The target was a bacterial HicB family protein, or possibly one domain of it, and the binder was an 85-residue minibinder.

Target sequence: MKSMDKLLEYKGYYGTVEFSLEDQVLYGKVIGINGLLSYEGETIKELEADFRDVIDEYLADCKANGVMPQKSYKGSFNVRIEPKLHHDLVMLAEQKGESLNQLVGEALKEYTYA

Starting binder sequence: SERAAVVKDPDGTRFRVSSDRSVEYLPEPGEPPEPLKAEPVDPSNPDKIQAEFDGKTYVFEFRPKGFVLIVDGQVISNAKLRKVQ

Folding the sequences together gives this model.
């Protein structure tokens, strides 16, 4: 059995799962969007239902207001690169004292916002 | 027992929306919140209030457990209120 990340997923939206001792409720929010789409439930099933409901409401509200809904991006994706480039990135990350993930993230940020 | 949520518009302007339906502008961290004057969009519907701030129209539509924030006609947030820490 494989352990998986614990993000909820619905219609291309991803959301967190958290617990509030003070409110005695499970709760969360959609990630990777501007604004706040939050949801809650007293059980996992209620939480998942509210997650789906808030997304359906968001999409319906966007449609009613004539606007394109935002997409939710969780920040991970797969790419294929040349083996030599992969090797060189690993060597460079080690030289800089960084993980490969850190180095690639810095490089992508520099390219995107330069 | 007071419940609230902090929301941002796309420009990073922050507001605190509370269970008593008050709305406050949140300036820089450490500065006191500023009450925002909000009035019903339509007097017959008290659940939908509107405020003007910095040249934008903010609409807060209250729902049983939270609210929807609309900025200049765009849906920005659908948030649940939480106990204030």
């Amino acid at each position: 059995m494989k352990s998986m990340d614990k993000l909820l997923e619905y219609k291309g939206y991803y959301g967190t799962v958290e617990f509030s001792l003070e409110d005695q409720v499970l709760y969360g929010k959609v990630i990777g969007i501007n604004g706040l789409l939050s949801y809650e439930g007293e059980t996992i099933k209620e939480l998942e239902a509210d997650f789906r409901d808030v997304i359906d409401e968001y999409l319906a509200d966007c449609k009613a207001n004539g606007v394109m809904p935002q997409k939710s991006y969780k920040g991970s994706f797969n790419v294929r690169i040349e083996p030599k480039l992969h090797h060189d990135l690993v060597m460079l990350a080690e030289q800089k004292g960084e993980s490969l993930n850190q180095l690639v993230g810095e490089a992508l940020k520099e390219y995107t916002y330069a | 027992s007071e419940r609230a949520a902090v929301v941002k518009d796309p420009d990073g302007t922050r507001f605190r929306v509370s269970s008593d339906r008050s709305v406050e502008y949140l300036p820089e961290p450490g500065e006191p919140p500023e009450p925002l004057k909000a009035e019903p969009v339509d007097p017959s519907n008290p659940d939908k209030i509107q405020a003007e701030f910095d040249g934008k129209t903010y609409v807060f539509e209250f729902r049983p457990k939270g609210f929807v924030l609309i900025v200049d006609g765009q849906v920005i947030s659908n948030a649940k209120l939480r106990k204030v820490q």

The site on the target comprised a strand running from Leu36 to Glu40, a helix face stretching from Asp50 to Asn65, and neighbouring loops that included Asp23 and Val67. All structures and outcomes described here were computed, and none was measured in an experiment. The starting binder could not be placed reliably on the target, so it had no trustworthy contacts.

## Variant 1: Asn78Leu

The first mutation replaced Asn78, a polar residue in the binder's seventh strand with no known partner, with a hydrophobe of similar size. Predicted affinity was essentially unchanged. The binder's position remained uncertain, and the starting design stayed the running best.

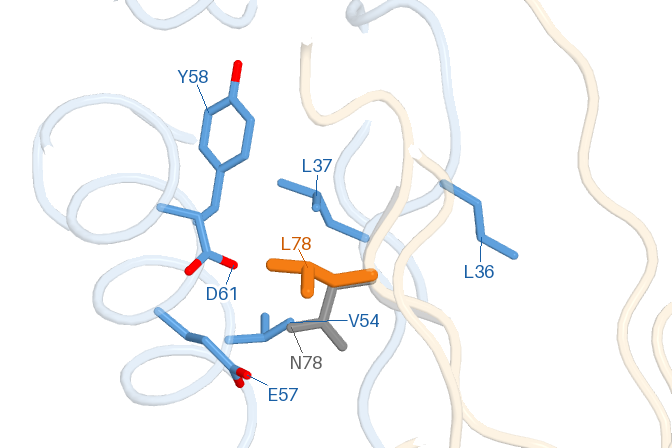
Asn78Leu is shown with the old side chain in gray, the new one in orange, and target residues, including Leu36, Leu37 and Glu57, in blue. These views use one predicted model apiece and draw its polar contacts as dashes; a bond that most other predictions lack is treated as absent in the text.

## Variant 2: Ala79Ser + Lys80Tyr

Further along that strand, still without defined contacts, Ala79 gained a hydroxyl and Lys80 traded its charge for an aromatic ring. Computed binding went down. No reliable pose emerged, and the loss could not be assigned to either mutation alone.

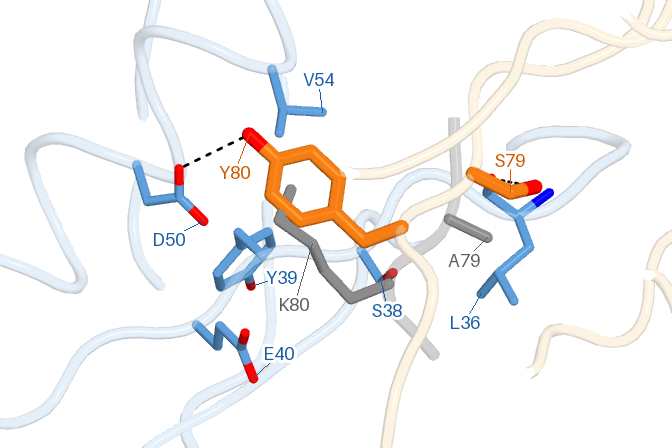
Ala79Ser + Lys80Tyr is shown with target residues including Leu36, Ser38, Glu40 and Asp50.

## Variant 3: Val75Arg

Binder Val75, also in the seventh strand and without an assigned partner, became a long, positively charged arginine. This variant was predicted to bind more weakly. Its placement was unresolved, leaving no contacts to explain the result.

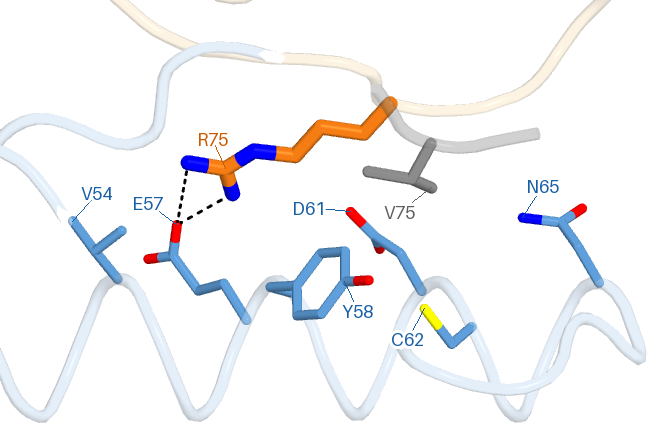
Val75Arg appears with target helix residues including Glu57, Tyr58 and Asp61.

## Variant 4: Lys83Gln

Lys83, in the binder's C-terminal loop and with no established contact, was changed to neutral glutamine. Computed binding held about level, and the binder still lacked a settled position.

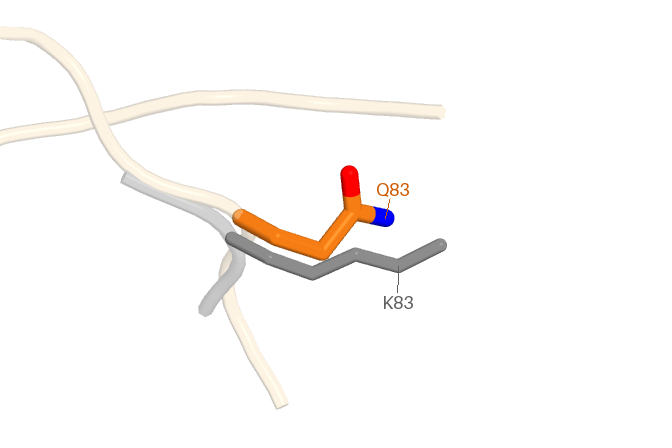
Lys83Gln is shown with the old binder laid onto the new pose and no target residue near enough to draw.

## Variant 5: Asp72Glu

In the binder's sixth strand, Asp72, whose partners were likewise unknown, was lengthened by a methylene while keeping its charge. Predicted affinity stayed much the same, with the docking as uncertain as before.

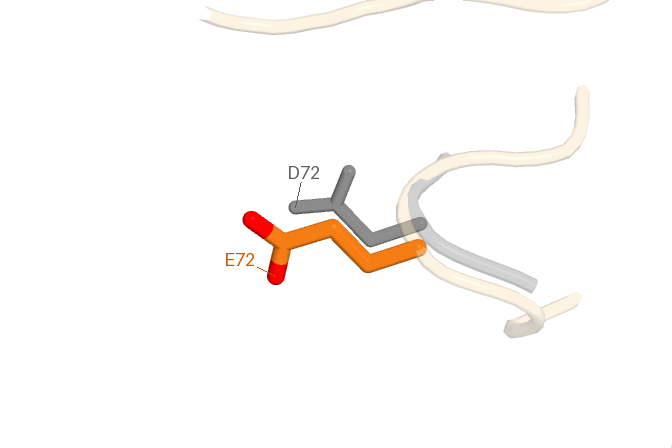
Asp72Glu is shown with no target residue close enough to appear.

## Variant 6: Val68His

Val68, another sixth-strand binder residue without known contacts, gave way to the more polar histidine. This made no appreciable difference to computed binding. The pose was still undetermined, and the starting design remained the running best.

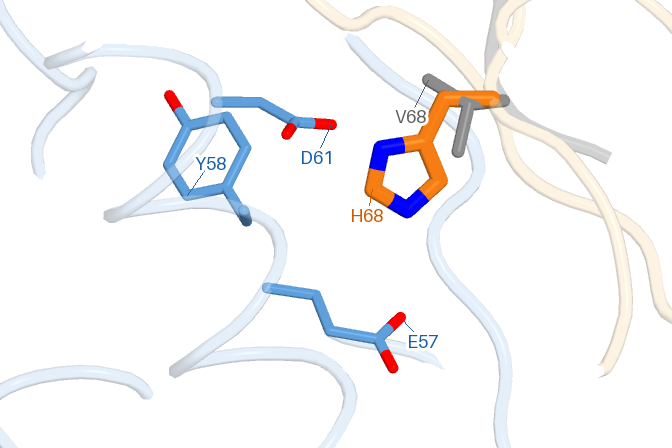
Val68His is shown with target Glu57, Tyr58 and Asp61.

## Variant 7: Gly30Asp + Val75Tyr

This variant put an aspartate at binder loop residue Gly30 and a tyrosine at Val75, neither of which had defined contacts. Predicted affinity was higher, and the pair was carried forward in a new running best.

The binder now had a credible pose, with its seventh strand paired against the target strand. Binder Tyr75 lay against target Leu37, Glu57, Tyr58 and Asp61 and hydrogen-bonded to Glu57, while binder Asp30 made no consistent contact. The tyrosine seemed the likelier contributor, its ring perhaps offering a broad surface that neither valine nor arginine could, but no variant separated the two mutations.

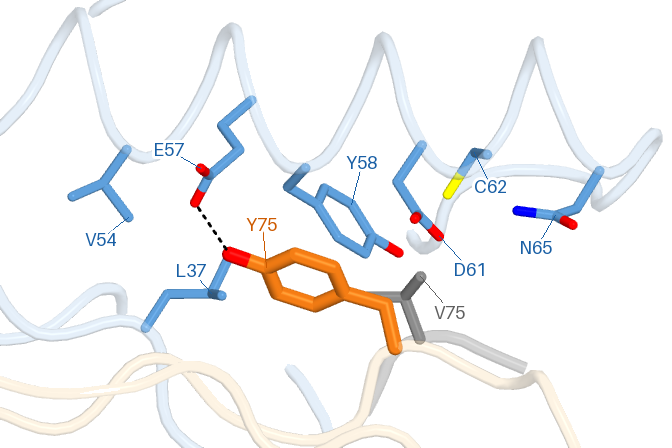
Val75Tyr is shown with target residues including Leu37, Glu57, Tyr58 and Asp61.

## Variant 8: Ala79Gly

Binder Ala79, which only grazed target Leu36 and Ser38, lost its methyl group. The modelled interface deteriorated, and the pose became uncertain again. Glycine probably loosened the pairing strand, as well as removing a little hydrophobic surface.

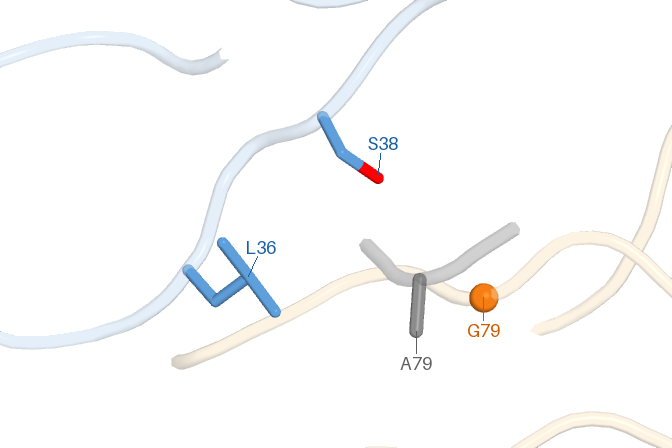
Ala79Gly appears with target Leu36 and Ser38.

## Variant 9: Asn78Glu

Glutamate replaced binder Asn78, which made backbone hydrogen bonds with target Leu36 and Ser38, rested against Leu37 and Val54, and hydrogen-bonded to Glu57. Computed binding went down sharply, and no dependable pose survived.

An amide can donate a hydrogen bond to target Glu57, whereas a carboxylate would be expected to repel it. Leucine had been neutral here, but in a design with no established interface to lose.

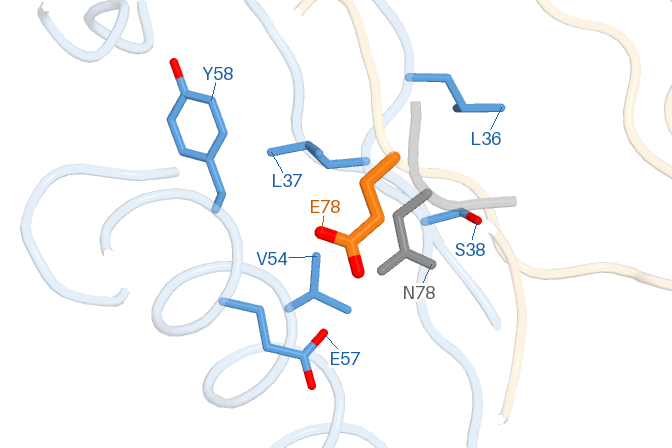
Asn78Glu is shown with target residues including Leu36, Ser38, Val54 and Glu57.

## Variant 10: Ser77Thr

Binder Ser77 touched target Leu36 and hydrogen-bonded to its backbone, and threonine kept the hydroxyl while adding a methyl. The mutation was predicted to diminish binding. The binder could no longer be placed with confidence, perhaps because the branched side chain crowded a close fit or turned the hydroxyl away.

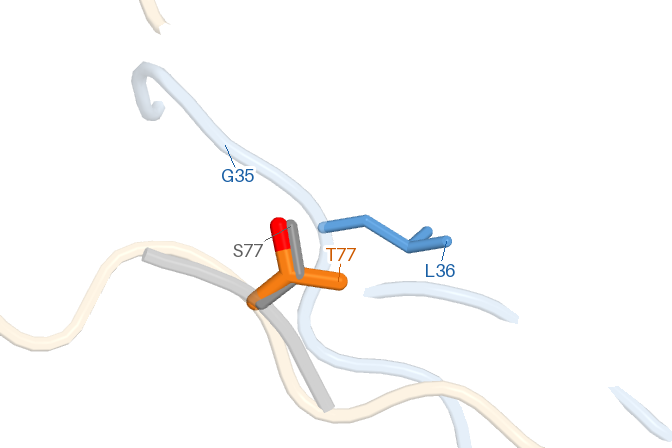
Ser77Thr is shown with target Gly35 and Leu36.

## Variant 11: Lys80Met

Binder Lys80 ran along target Ser38, Tyr39 and Glu40, with a backbone hydrogen bond to Ser38 and a salt bridge to Asp50. With methionine in its place, predicted affinity was far lower, and the docking lost definition. Since methionine retains much of lysine's length and aliphatic bulk, the missing positive charge was the likely cause.

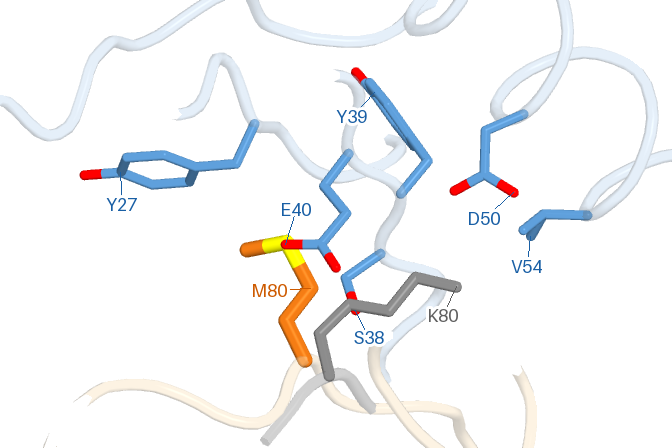
Lys80Met appears with target residues including Ser38, Tyr39, Glu40 and Asp50.

## Variant 12: Ser77Glu

Binder Ser77, the hydrogen-bonding partner of the target's Leu36 backbone, was this time changed to glutamate. The variant was predicted to bind much more weakly and had no reliable pose. Taken with threonine, this suggested a snug position suited to a small hydroxyl, with glutamate also bringing negative charge toward an acidic target surface.

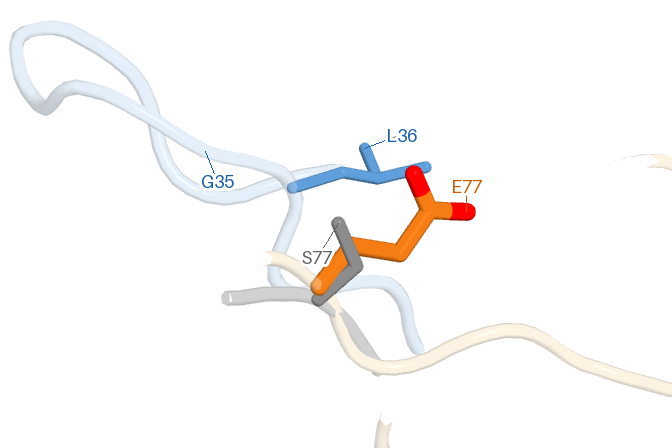
Ser77Glu is shown with target Gly35 and Leu36.

## Variant 13: Lys83Ala

Binder Lys83, which now made a backbone hydrogen bond to target Asp23, was trimmed to alanine. Computed binding went down, and the placement became doubtful.

The contact did not readily explain this, since alanine keeps its backbone. A looser attraction to target Glu22 and Asp23 may have been lost, something the earlier glutamine variant could have missed because the binder was not yet docked.

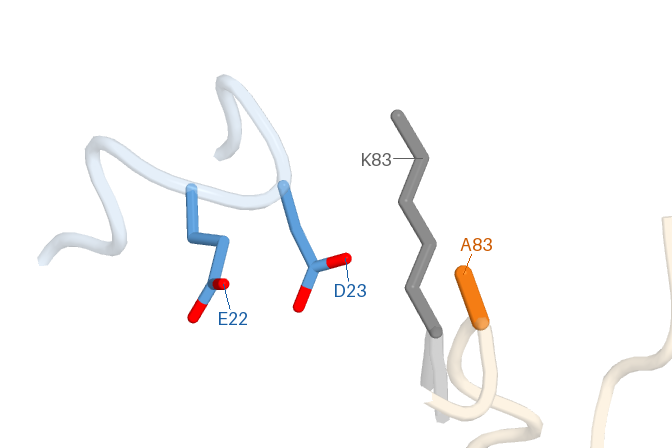
Lys83Ala is shown with target Glu22 and Asp23, the variant laid onto the earlier design's pose.

## Variant 14: Gly73Leu

Leucine was introduced at Gly73, which lay in the loop between the binder's sixth and seventh strands and had no persistent target contact. Predicted affinity was lower, with no clear pose. No lost contact accounted for this, although tight turns often need backbone angles that suit glycine and strain larger residues.

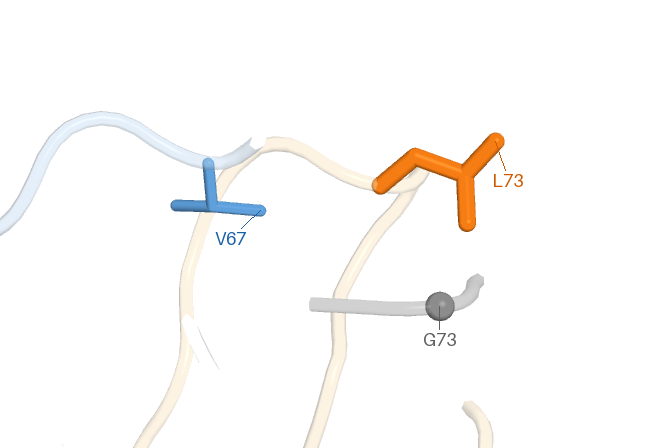
Gly73Leu appears with target Val67.

## Variant 15: Lys65Glu

Binder loop residue Lys65, which leaned against target Glu40, had its charge reversed. The modelled interface deteriorated severely, leaving the binder without a convincing position. Repulsion from target Glu40 and the surrounding acids was the simplest interpretation. Variant 7 remained the running best.

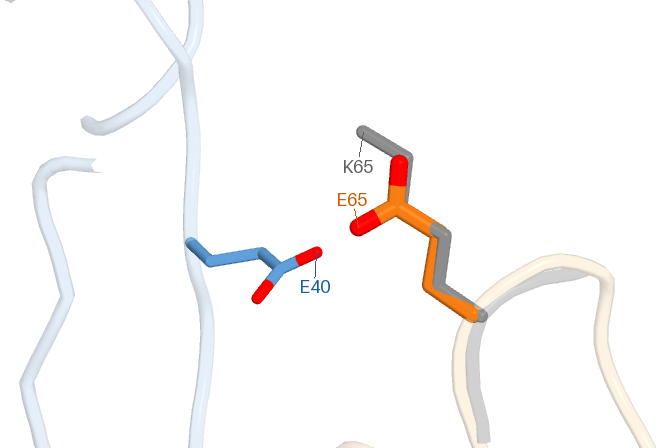
Lys65Glu is shown with target Glu40, the variant laid onto the earlier design's pose.

## Variant 16: Phe67Arg

Phe67, in the binder's sixth strand, had no lasting contact with the target and was replaced by arginine. The mutation was predicted to boost binding greatly, and it joined the running best.

Binder Arg67 formed salt bridges with target Asp50 and Glu57 and lay across Val54. It probably suited this helix because its aliphatic stem could cover the valine while its guanidinium engaged the flanking acids.

The pose also shifted, so some of the gain may have arisen elsewhere. Binder Arg3 gained a salt bridge to target Glu40, binder Arg63 switched its salt bridge from target Glu57 to Asp61, and binder Lys65 moved from target Glu40 to Asp53. Binder Tyr75 lost contact with target Leu37.

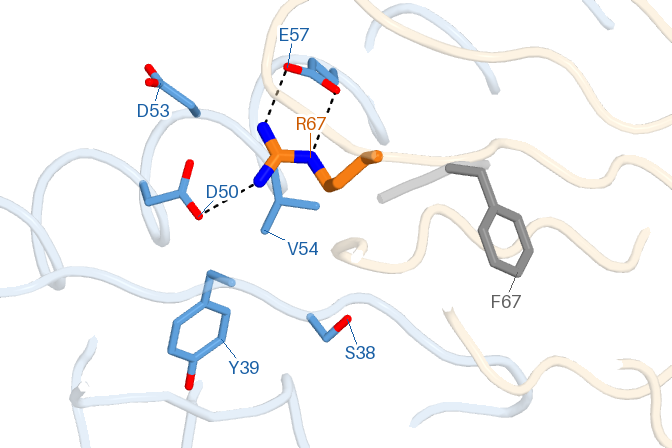
Phe67Arg is shown with target residues including Ser38, Asp50, Val54 and Glu57.

## Variant 17: Val71Asp + Arg82Lys

Binder Val71, a sixth-strand residue touching target Asn65, became aspartate. Lysine also replaced binder loop residue Arg82, which formed salt bridges with target Asp23 and Glu40 and rested against Tyr27. Computed binding went down steeply, and neither mutation was kept.

Binder Asp71 had no regular contact, and Lys82 retained only the bridge to target Glu40. Elsewhere, binder Arg3, Lys65 and Gln74 lost their respective contacts with target Glu40, Asp53 and Val67. New contacts from binder Tyr75 to target Gln70, and from binder Asn78 to target Leu37 and Ser38, did not compensate. Lysine may have been unable to span the acids as a guanidinium can, and aspartate may have been unwelcome beside the acidic helix, but their shares of the loss were not separable.

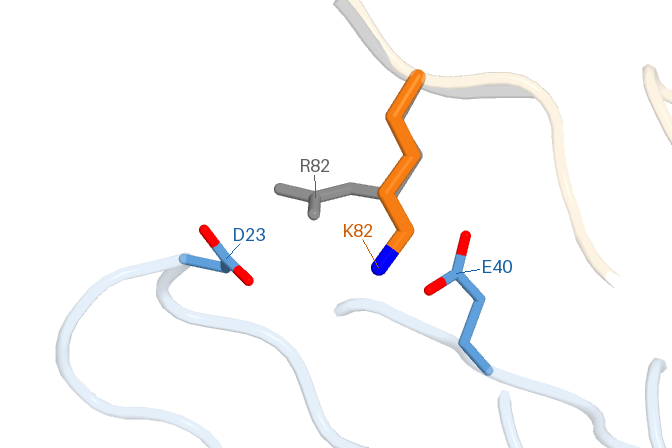
Arg82Lys is shown with target Asp23 and Glu40, the old binder laid onto the new pose.

## Variant 18: Lys8Pro

Proline replaced Lys8, which sat in the binder's first strand without a stable target contact. This variant was predicted to bind more tightly and became the running best. Binder Pro8 settled against target Leu36. Although proline often disrupts strands, its compact ring plausibly helped here by covering the leucine's hydrophobic surface.

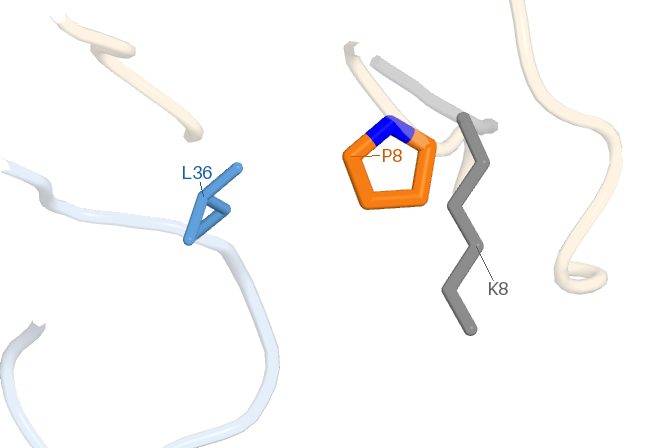
Lys8Pro is shown with target Leu36.

## The final design and what the predictions favored

The best design overall was variant 18, carrying Lys8Pro + Gly30Asp + Phe67Arg + Val75Tyr. Its predicted affinity was far higher than that of the starting binder, and its interface was modelled with confidence.

Final binder sequence: SERAAVVPDPDGTRFRVSSDRSVEYLPEPDEPPEPLKAEPVDPSNPDKIQAEFDGKTYVFEFRPKGRVLIVDGQYISNAKLRKVQ

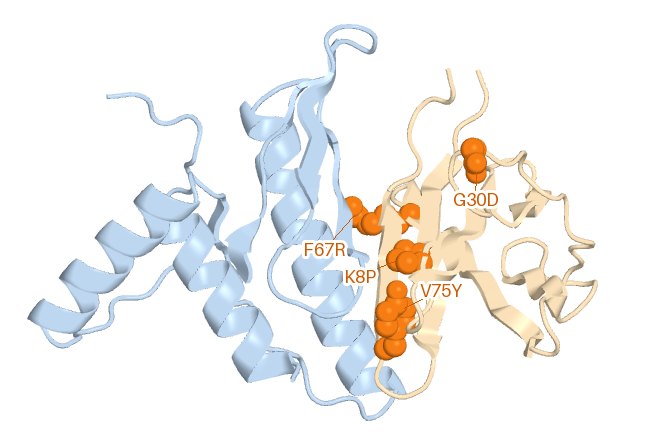
The whole final complex is shown with the target in pale blue, the binder in pale orange, and side chains that differ from the start as orange spheres.

The predictions favored a binder strand paired with the target backbone at Leu36 and Ser38. Along that binder strand, the preferred residues were a small serine at 77, a hydrogen-bond-donating asparagine at 78 facing target Glu57, alanine rather than glycine at 79, and a lysine at 80 reaching target Asp50.

Around this pairing, they favored long, positively charged side chains matched to the target's acids. The clearest case was binder Arg67, between target Asp50 and Glu57. Binder Lys65 and Lys83 ended up at target Asp53 and Asp23, and replacing either in a docked design lowered predicted affinity. Binder Arg82 bridged target Asp23 and Glu40 but was only changed alongside another residue, while the salt bridges of binder Arg3 and Arg63 went untested.

Nonpolar contacts completed the modelled interface, with binder Pro8 on target Leu36 and the untested binder Ile76 against target Tyr58, Cys62 and Val67. Tyrosine was probably useful at binder position 75, where it finally lay against target Asn34 and Gly35. The changes to avoid, according to the predictions, were extra bulk at binder position 77, leucine in place of the turn glycine at 73 and, above all, loss of the charge at 80 or an acidic side chain at 65, 77 or 78.